Interviewer: The target is the antitoxin Xre/MbcA/ParS-like toxin-binding domain-containing protein: MDAGSPISRRDFASRILESWGLETRPREGLLDKDENVLAVLSIYDSLHAIYEGDKDRASQWPGRPNRAFDGLRPLDAMLSGDIERVAKYLPYHVYNA

The starting antibody Fv, with heavy (HC) and light (LC) chains each numbered sequentially, is: VH: EVQLQQSGAELVRPGALVKLSCKASGFTYSGSDFHWVKQRPEQGLEWIGRIFPDFNVAIYDPKFQGKASITADTSSNTAYLQLSSLTSEDTAVYYCARTKYRGGYQILAYWGQGTSVTVSS VL: DIQMTQSPASLSVSVGETVTITCRASENIGIFLAWYQQKQGKSPQLLVYAASKLADGVPSRFSGSGSGTQYSLKINSLQSEDFGNYYCQHTVNGLFWTFGGGTKLEIK

Designer: The structures and binding effects here, however plausible, are computed rather than measured.

Interviewer: Does the variant with HC p.Asn56Gly and LC p.Asn93Pro enhance binding?

Designer: Yes, it enhances predicted binding and becomes the parent sequence. LC Pro93 still rests against target Asp45, but gives up the asparagine's contact with target Ser42 and hydrogen bond to Ser46. HC Gly56 loses a faint contact with target Ala3. These losses don't explain the gain, though either substitution might favor a suitable loop shape.

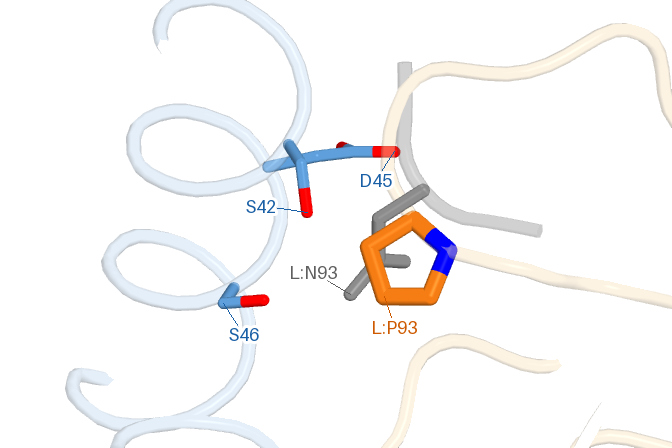
LC p.Asn93Pro near target Ser42, Asp45 and Ser46, with the old side chain gray, the new orange and target residues blue. Dashes in these pictures mark polar contacts in a single prediction; the discussion ignores those that don't recur across predictions.

Interviewer: Any binding penalty from HC p.Tyr101Arg with LC p.Gly94Ile and p.Phe96Ile?

Designer: Yes, a large predicted penalty. No reliable complex emerges. In the parent, HC Tyr101 lies against target Ala49, Glu52 and Gly53, and the LC Gly94 backbone hydrogen-bonds to target Asp45, but no single substitution can be blamed.

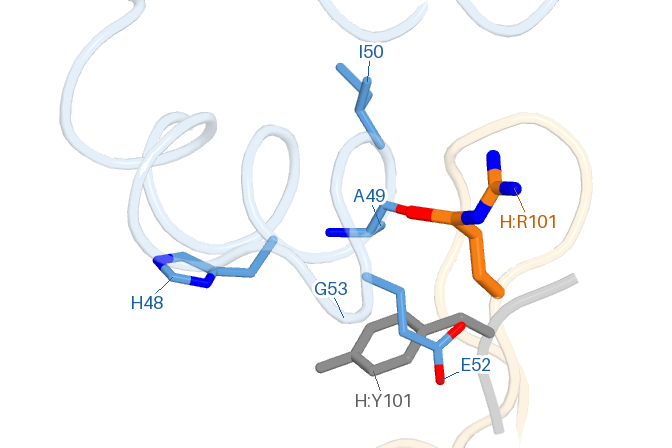
HC p.Tyr101Arg near target His48, Ala49, Glu52 and Gly53.

Interviewer: Is HC p.Arg50Leu enhancing, neutral or detrimental for affinity?

Designer: Severely detrimental, as modelled. HC Arg50 forms a salt bridge with target Asp45, which leucine cannot do. That missing charge may be why the antibody finds no convincing placement.

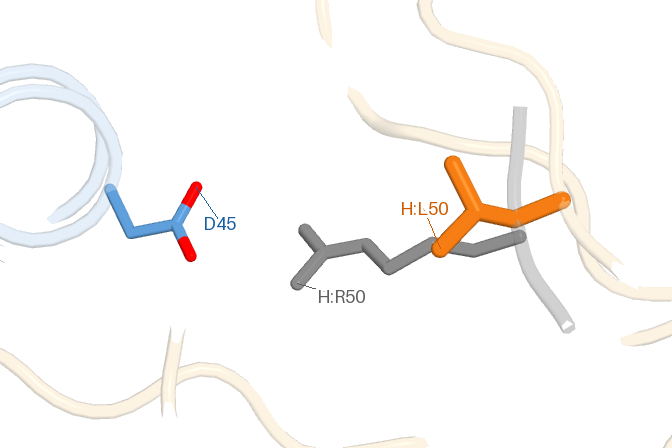
HC p.Arg50Leu near target Asp45.

Interviewer: What is the expected affinity change for LC p.Thr91Pro?

Designer: A decrease. Neither residue steadily touches the target, and HC Gly104 even gains a backbone hydrogen bond to target Ala49, so the contacts leave this unexplained.

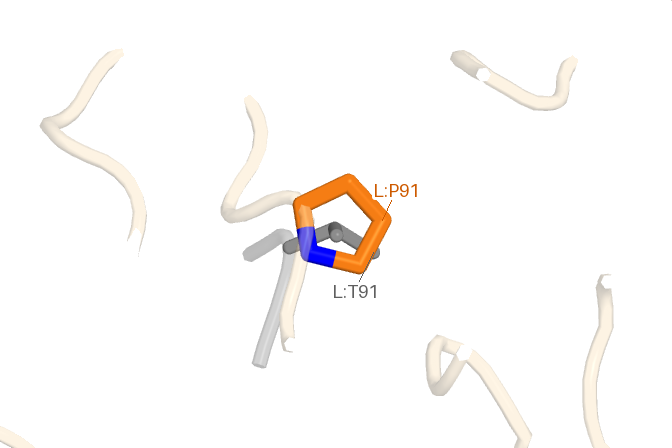
LC p.Thr91Pro, with no target residue close enough to draw.

Interviewer: Do HC p.Gly31Asp and p.Phe52Tyr with LC p.Gly30Leu compromise recognition?

Designer: No, predicted recognition is about the same, and the parent stays. HC Asp31 gains a salt bridge to target Lys55, and LC Leu30 grazes target Pro91, Tyr92 and Tyr95. HC Tyr52 keeps the ring contacts with target Phe12 and Tyr44 and hydrogen-bonds to Asp45, but HC Gln106 loses a bond to that aspartate, possibly offsetting the gains.

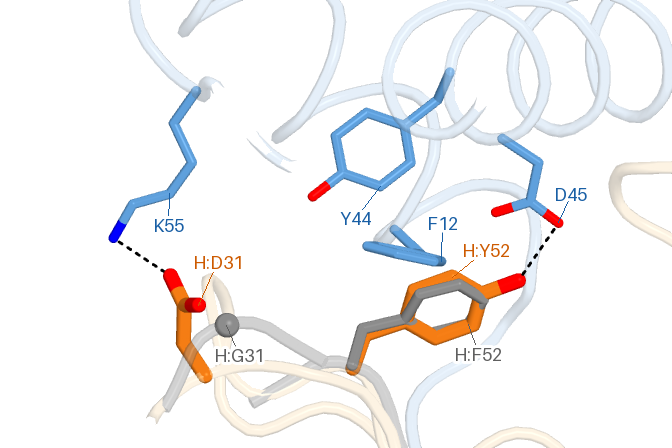
HC p.Phe52Tyr and p.Gly31Asp near target Phe12, Tyr44, Asp45 and Lys55.

Interviewer: Does HC p.Tyr101Asp weaken binding?

Designer: Yes, predicted binding drops sharply. Contact with target Gly53 disappears and the antibody shifts, costing HC Gln106 its hydrogen bonds to target Asp45. Aspartate lacks the broad ring and may also be repelled by target Glu52.

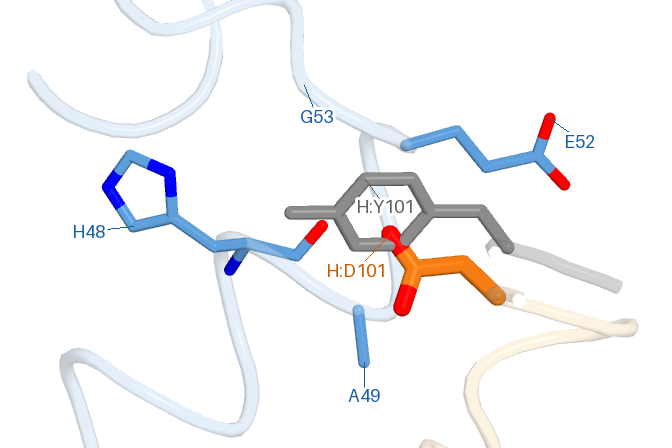
HC p.Tyr101Asp near target His48, Ala49, Glu52 and Gly53.

Interviewer: Does combining HC p.Gly31Asp and p.Asp54Glu with LC p.Phe32Tyr enhance binding?

Designer: Yes, computed binding improves, making this the parent sequence. HC Glu54 trades a salt bridge with target Lys55 for hydrogen bonds to target Tyr44 and His48, plausibly through its longer reach. HC Asp31 brushes target Gly53, and LC Tyr32 keeps the contact with target Pro91. The credit belongs to the set.

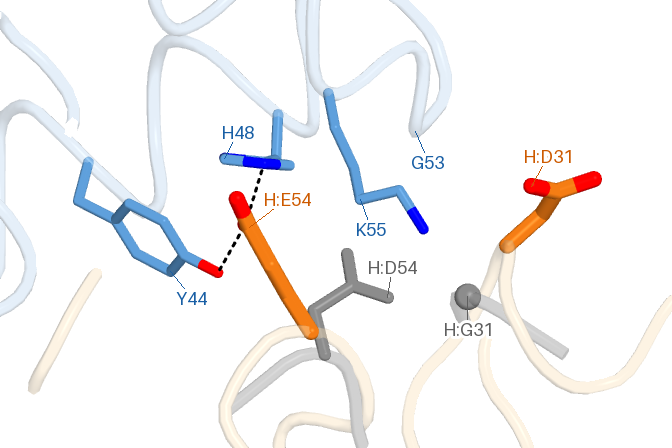
HC p.Asp54Glu and p.Gly31Asp near target Tyr44, His48, Gly53 and Lys55.

Interviewer: Any penalty from HC p.Ala58Ile, p.Tyr101Ser and p.Gly104Phe?

Designer: Yes, a heavy one is predicted, with no dependable structure. The variant removes the HC Tyr101 ring while adding bulk where HC Ala58 skims target Ile7 and HC Gly104 skims target Ala49, Ile50 and Val94. Any of these could contribute.

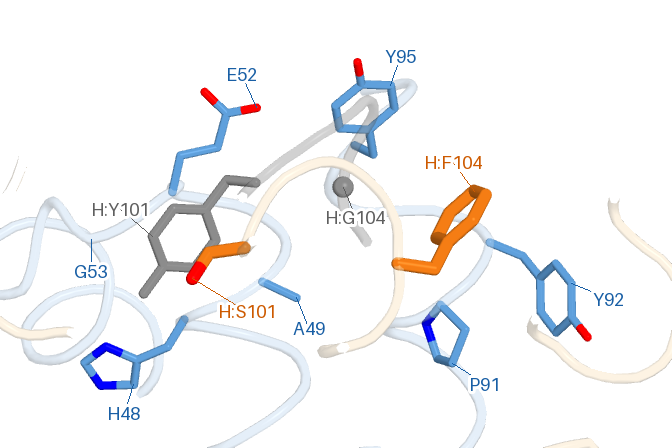
HC p.Tyr101Ser and p.Gly104Phe near target Ala49, Glu52, Pro91 and Tyr95.

Interviewer: How would you classify HC p.Arg50Tyr and p.Glu54Trp with LC p.Tyr32Phe?

Designer: Strongly detrimental in the prediction, which leaves the binding arrangement uncertain. Losing the HC Arg50 salt bridge to target Asp45 fits the earlier leucine result, but tryptophan might also disrupt the polar site at target Tyr44 and His48.

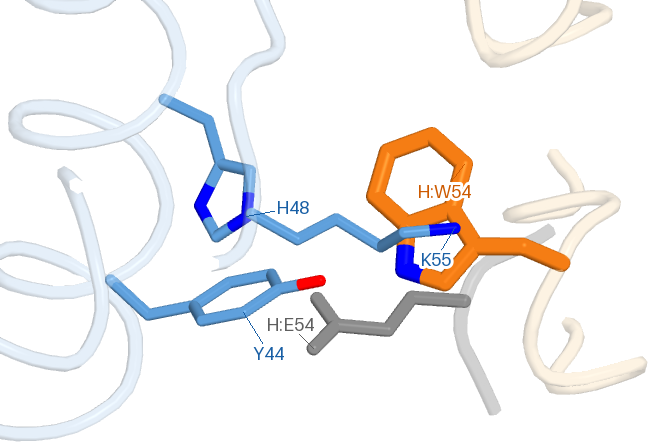
HC p.Glu54Trp, laid onto the parent's pose, near target Tyr44, His48 and Lys55.

Interviewer: What affinity change is expected for HC p.Tyr101Ser alone?

Designer: A large decrease. Serine touches target Ala49 and Glu52 but misses Gly53. Since serine is uncharged, the lost ring seems a better common explanation for this and the aspartate result than repulsion.

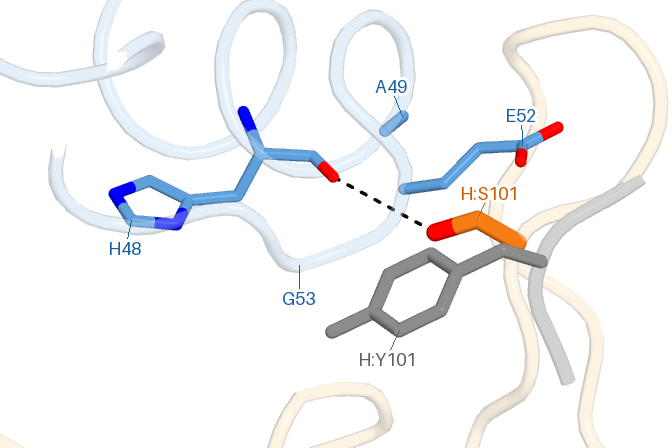
HC p.Tyr101Ser near target His48, Ala49, Glu52 and Gly53.

Interviewer: Does HC p.Gly104Leu compromise recognition?

Designer: Yes, modelled recognition suffers badly. Leucine presses against target Ile50 and Val94, which glycine only skims, so lost packing is a poor explanation. Perhaps the loop needs glycine's small size or backbone freedom.

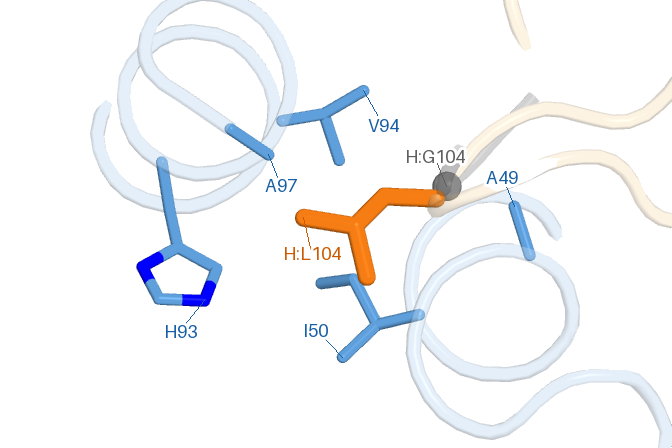
HC p.Gly104Leu near target Ala49, Ile50 and Val94.

Interviewer: Does LC p.Phe96Tyr weaken binding?

Designer: No, predicted binding looks unaffected, and the parent is retained. The ring touches target Arg9 more lightly, and the added hydroxyl finds no hydrogen-bond partner on the target.

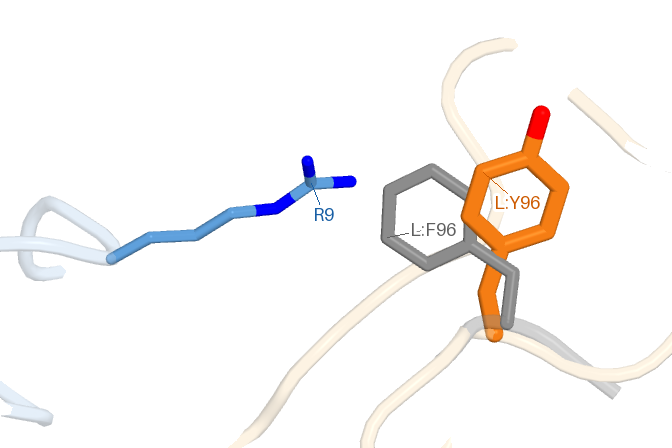
LC p.Phe96Tyr near target Arg9.

Interviewer: Does HC p.Tyr101Arg by itself enhance binding?

Designer: No, it greatly reduces computed binding. Arginine hydrogen-bonds to the target His48 backbone but loses target Gly53, while HC Glu54 loses its bond to that histidine. A long, flexible cation apparently cannot replace the flat ring, even beside target Glu52.

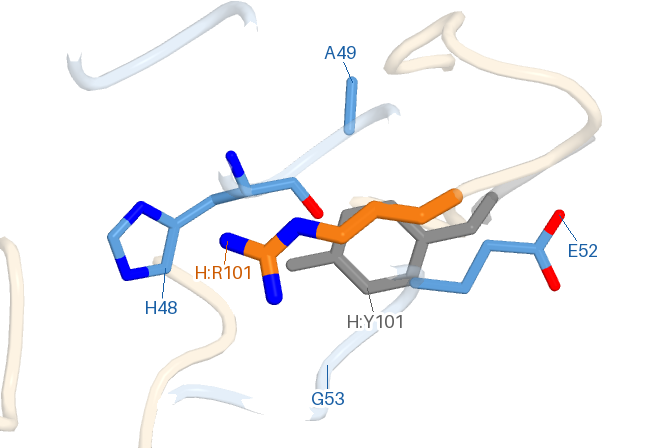
HC p.Tyr101Arg near target His48, Ala49, Glu52 and Gly53.

Interviewer: Any binding penalty from LC p.Gly30Leu alone?

Designer: None; it's a predicted bonus, and this becomes the parent sequence. Glycine makes no lasting contact, whereas leucine settles against target Pro91 and Tyr92, probably burying nonpolar surface. In the earlier neutral combination, on a different parent, it only grazes that patch.

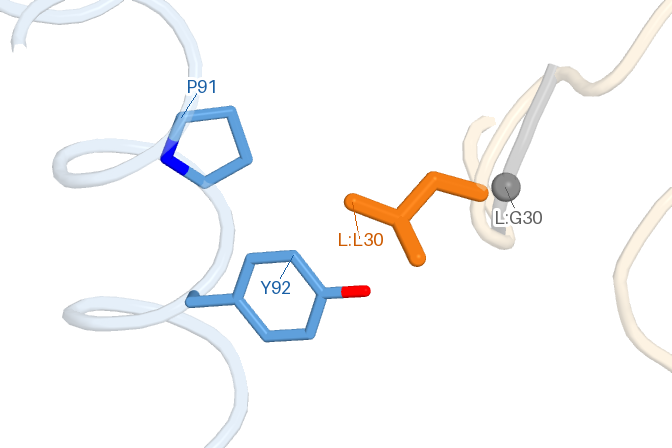
LC p.Gly30Leu near target Pro91 and Tyr92.

Interviewer: Is HC p.Phe55Ser enhancing, neutral or detrimental?

Designer: Detrimental, by the prediction. Phenylalanine nestles among target Phe12, Arg15, Ile16 and Tyr44, a largely hydrophobic patch that serine hardly reaches. HC Glu54 also loses its hydrogen bonds. New salt bridges from HC Asp31 and Glu54 to target Lys55 apparently fail to compensate.

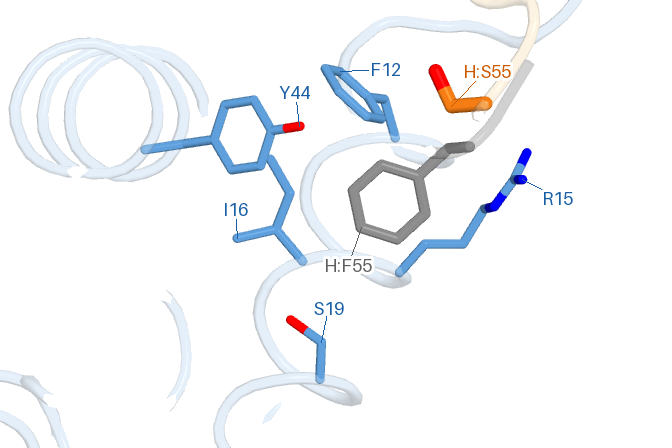
HC p.Phe55Ser near target Phe12, Arg15, Ile16 and Tyr44.

Interviewer: What is the expected affinity change for HC p.Arg50Phe with p.Gly104Ser?

Designer: A steep decrease, with no trustworthy complex. Phenylalanine cannot pair with the charge of target Asp45, echoing the other HC Arg50 replacements. Serine's share, near target Ala49 and Ile50, cannot be separated.

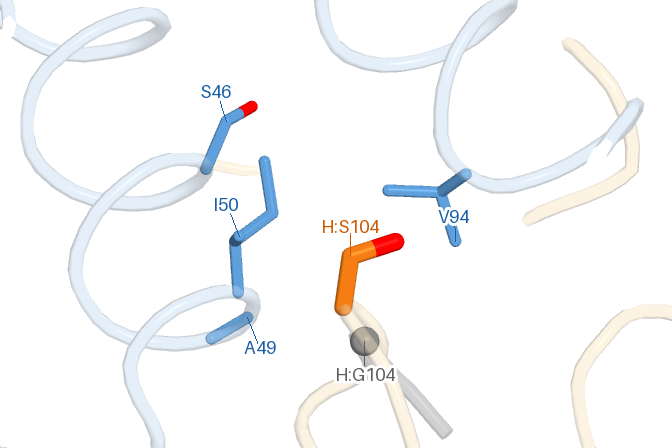
HC p.Gly104Ser, laid onto the parent's pose, near target Ser46, Ala49, Ile50 and Val94.

Interviewer: Do HC p.Gly56Ser, p.Tyr101Arg and p.Tyr105Phe weaken binding?

Designer: Yes, they are predicted to. HC Ser56 loses the backbone hydrogen bond that glycine makes with target Gly4 in this parent. HC Arg101 again misses target Gly53, while HC Phe105 keeps contact with target Val94. New hydrogen bonds from the HC Gly103 and Gly104 backbones to target Glu52 and Ala49 may explain why the drop is milder than with arginine alone.

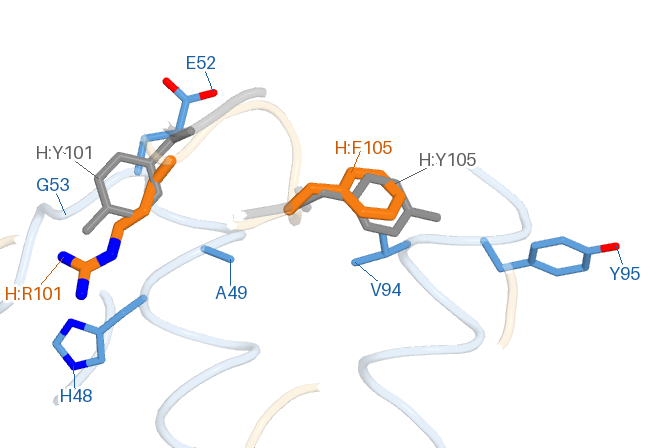
HC p.Tyr101Arg and p.Tyr105Phe near target Ala49, Glu52, Gly53, Val94 and Tyr95.

Interviewer: Which design comes out best overall?

Designer: The one carrying HC p.Gly31Asp, p.Asp54Glu and p.Asn56Gly with LC p.Gly30Leu, p.Phe32Tyr and p.Asn93Pro. It has a confidently modelled interface and far better predicted binding than the start: VH: EVQLQQSGAELVRPGALVKLSCKASGFTYSDSDFHWVKQRPEQGLEWIGRIFPEFGVAIYDPKFQGKASITADTSSNTAYLQLSSLTSEDTAVYYCARTKYRGGYQILAYWGQGTSVTVSS VL: DIQMTQSPASLSVSVGETVTITCRASENILIYLAWYQQKQGKSPQLLVYAASKLADGVPSRFSGSGSGTQYSLKINSLQSEDFGNYYCQHTVPGLFWTFGGGTKLEIK

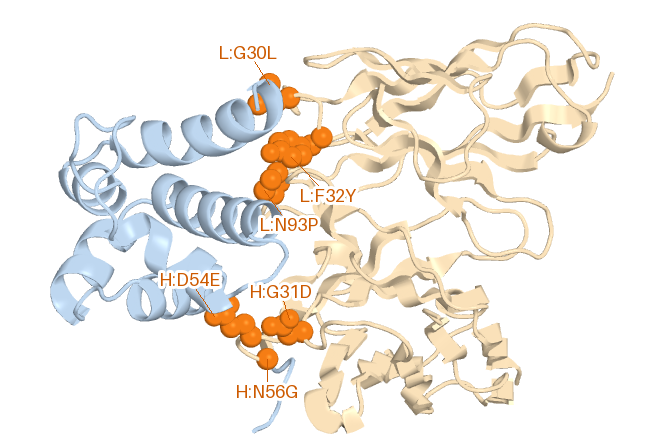
The whole final complex, with the target pale blue, the binder pale orange and side chains that differ from the start as orange spheres.

Interviewer: What does this target want from a binder?

Designer: The predictions favor a positive HC Arg50 opposite target Asp45, the HC Tyr101 ring across target Ala49, Glu52 and Gly53, and aromatic HC Phe55 in the patch around target Phe12. They also favor a tiny HC Gly104 and a hydrophobic LC Leu30 against target Pro91 and Tyr92. Hydrogen-bonding HC Glu54, like HC Gly56 and LC Pro93, has support only in combination.

They argue against removing that positive charge, replacing either ring with a nonaromatic side chain, adding bulk at HC position 104 or placing proline at LC position 91, even when new contacts appear.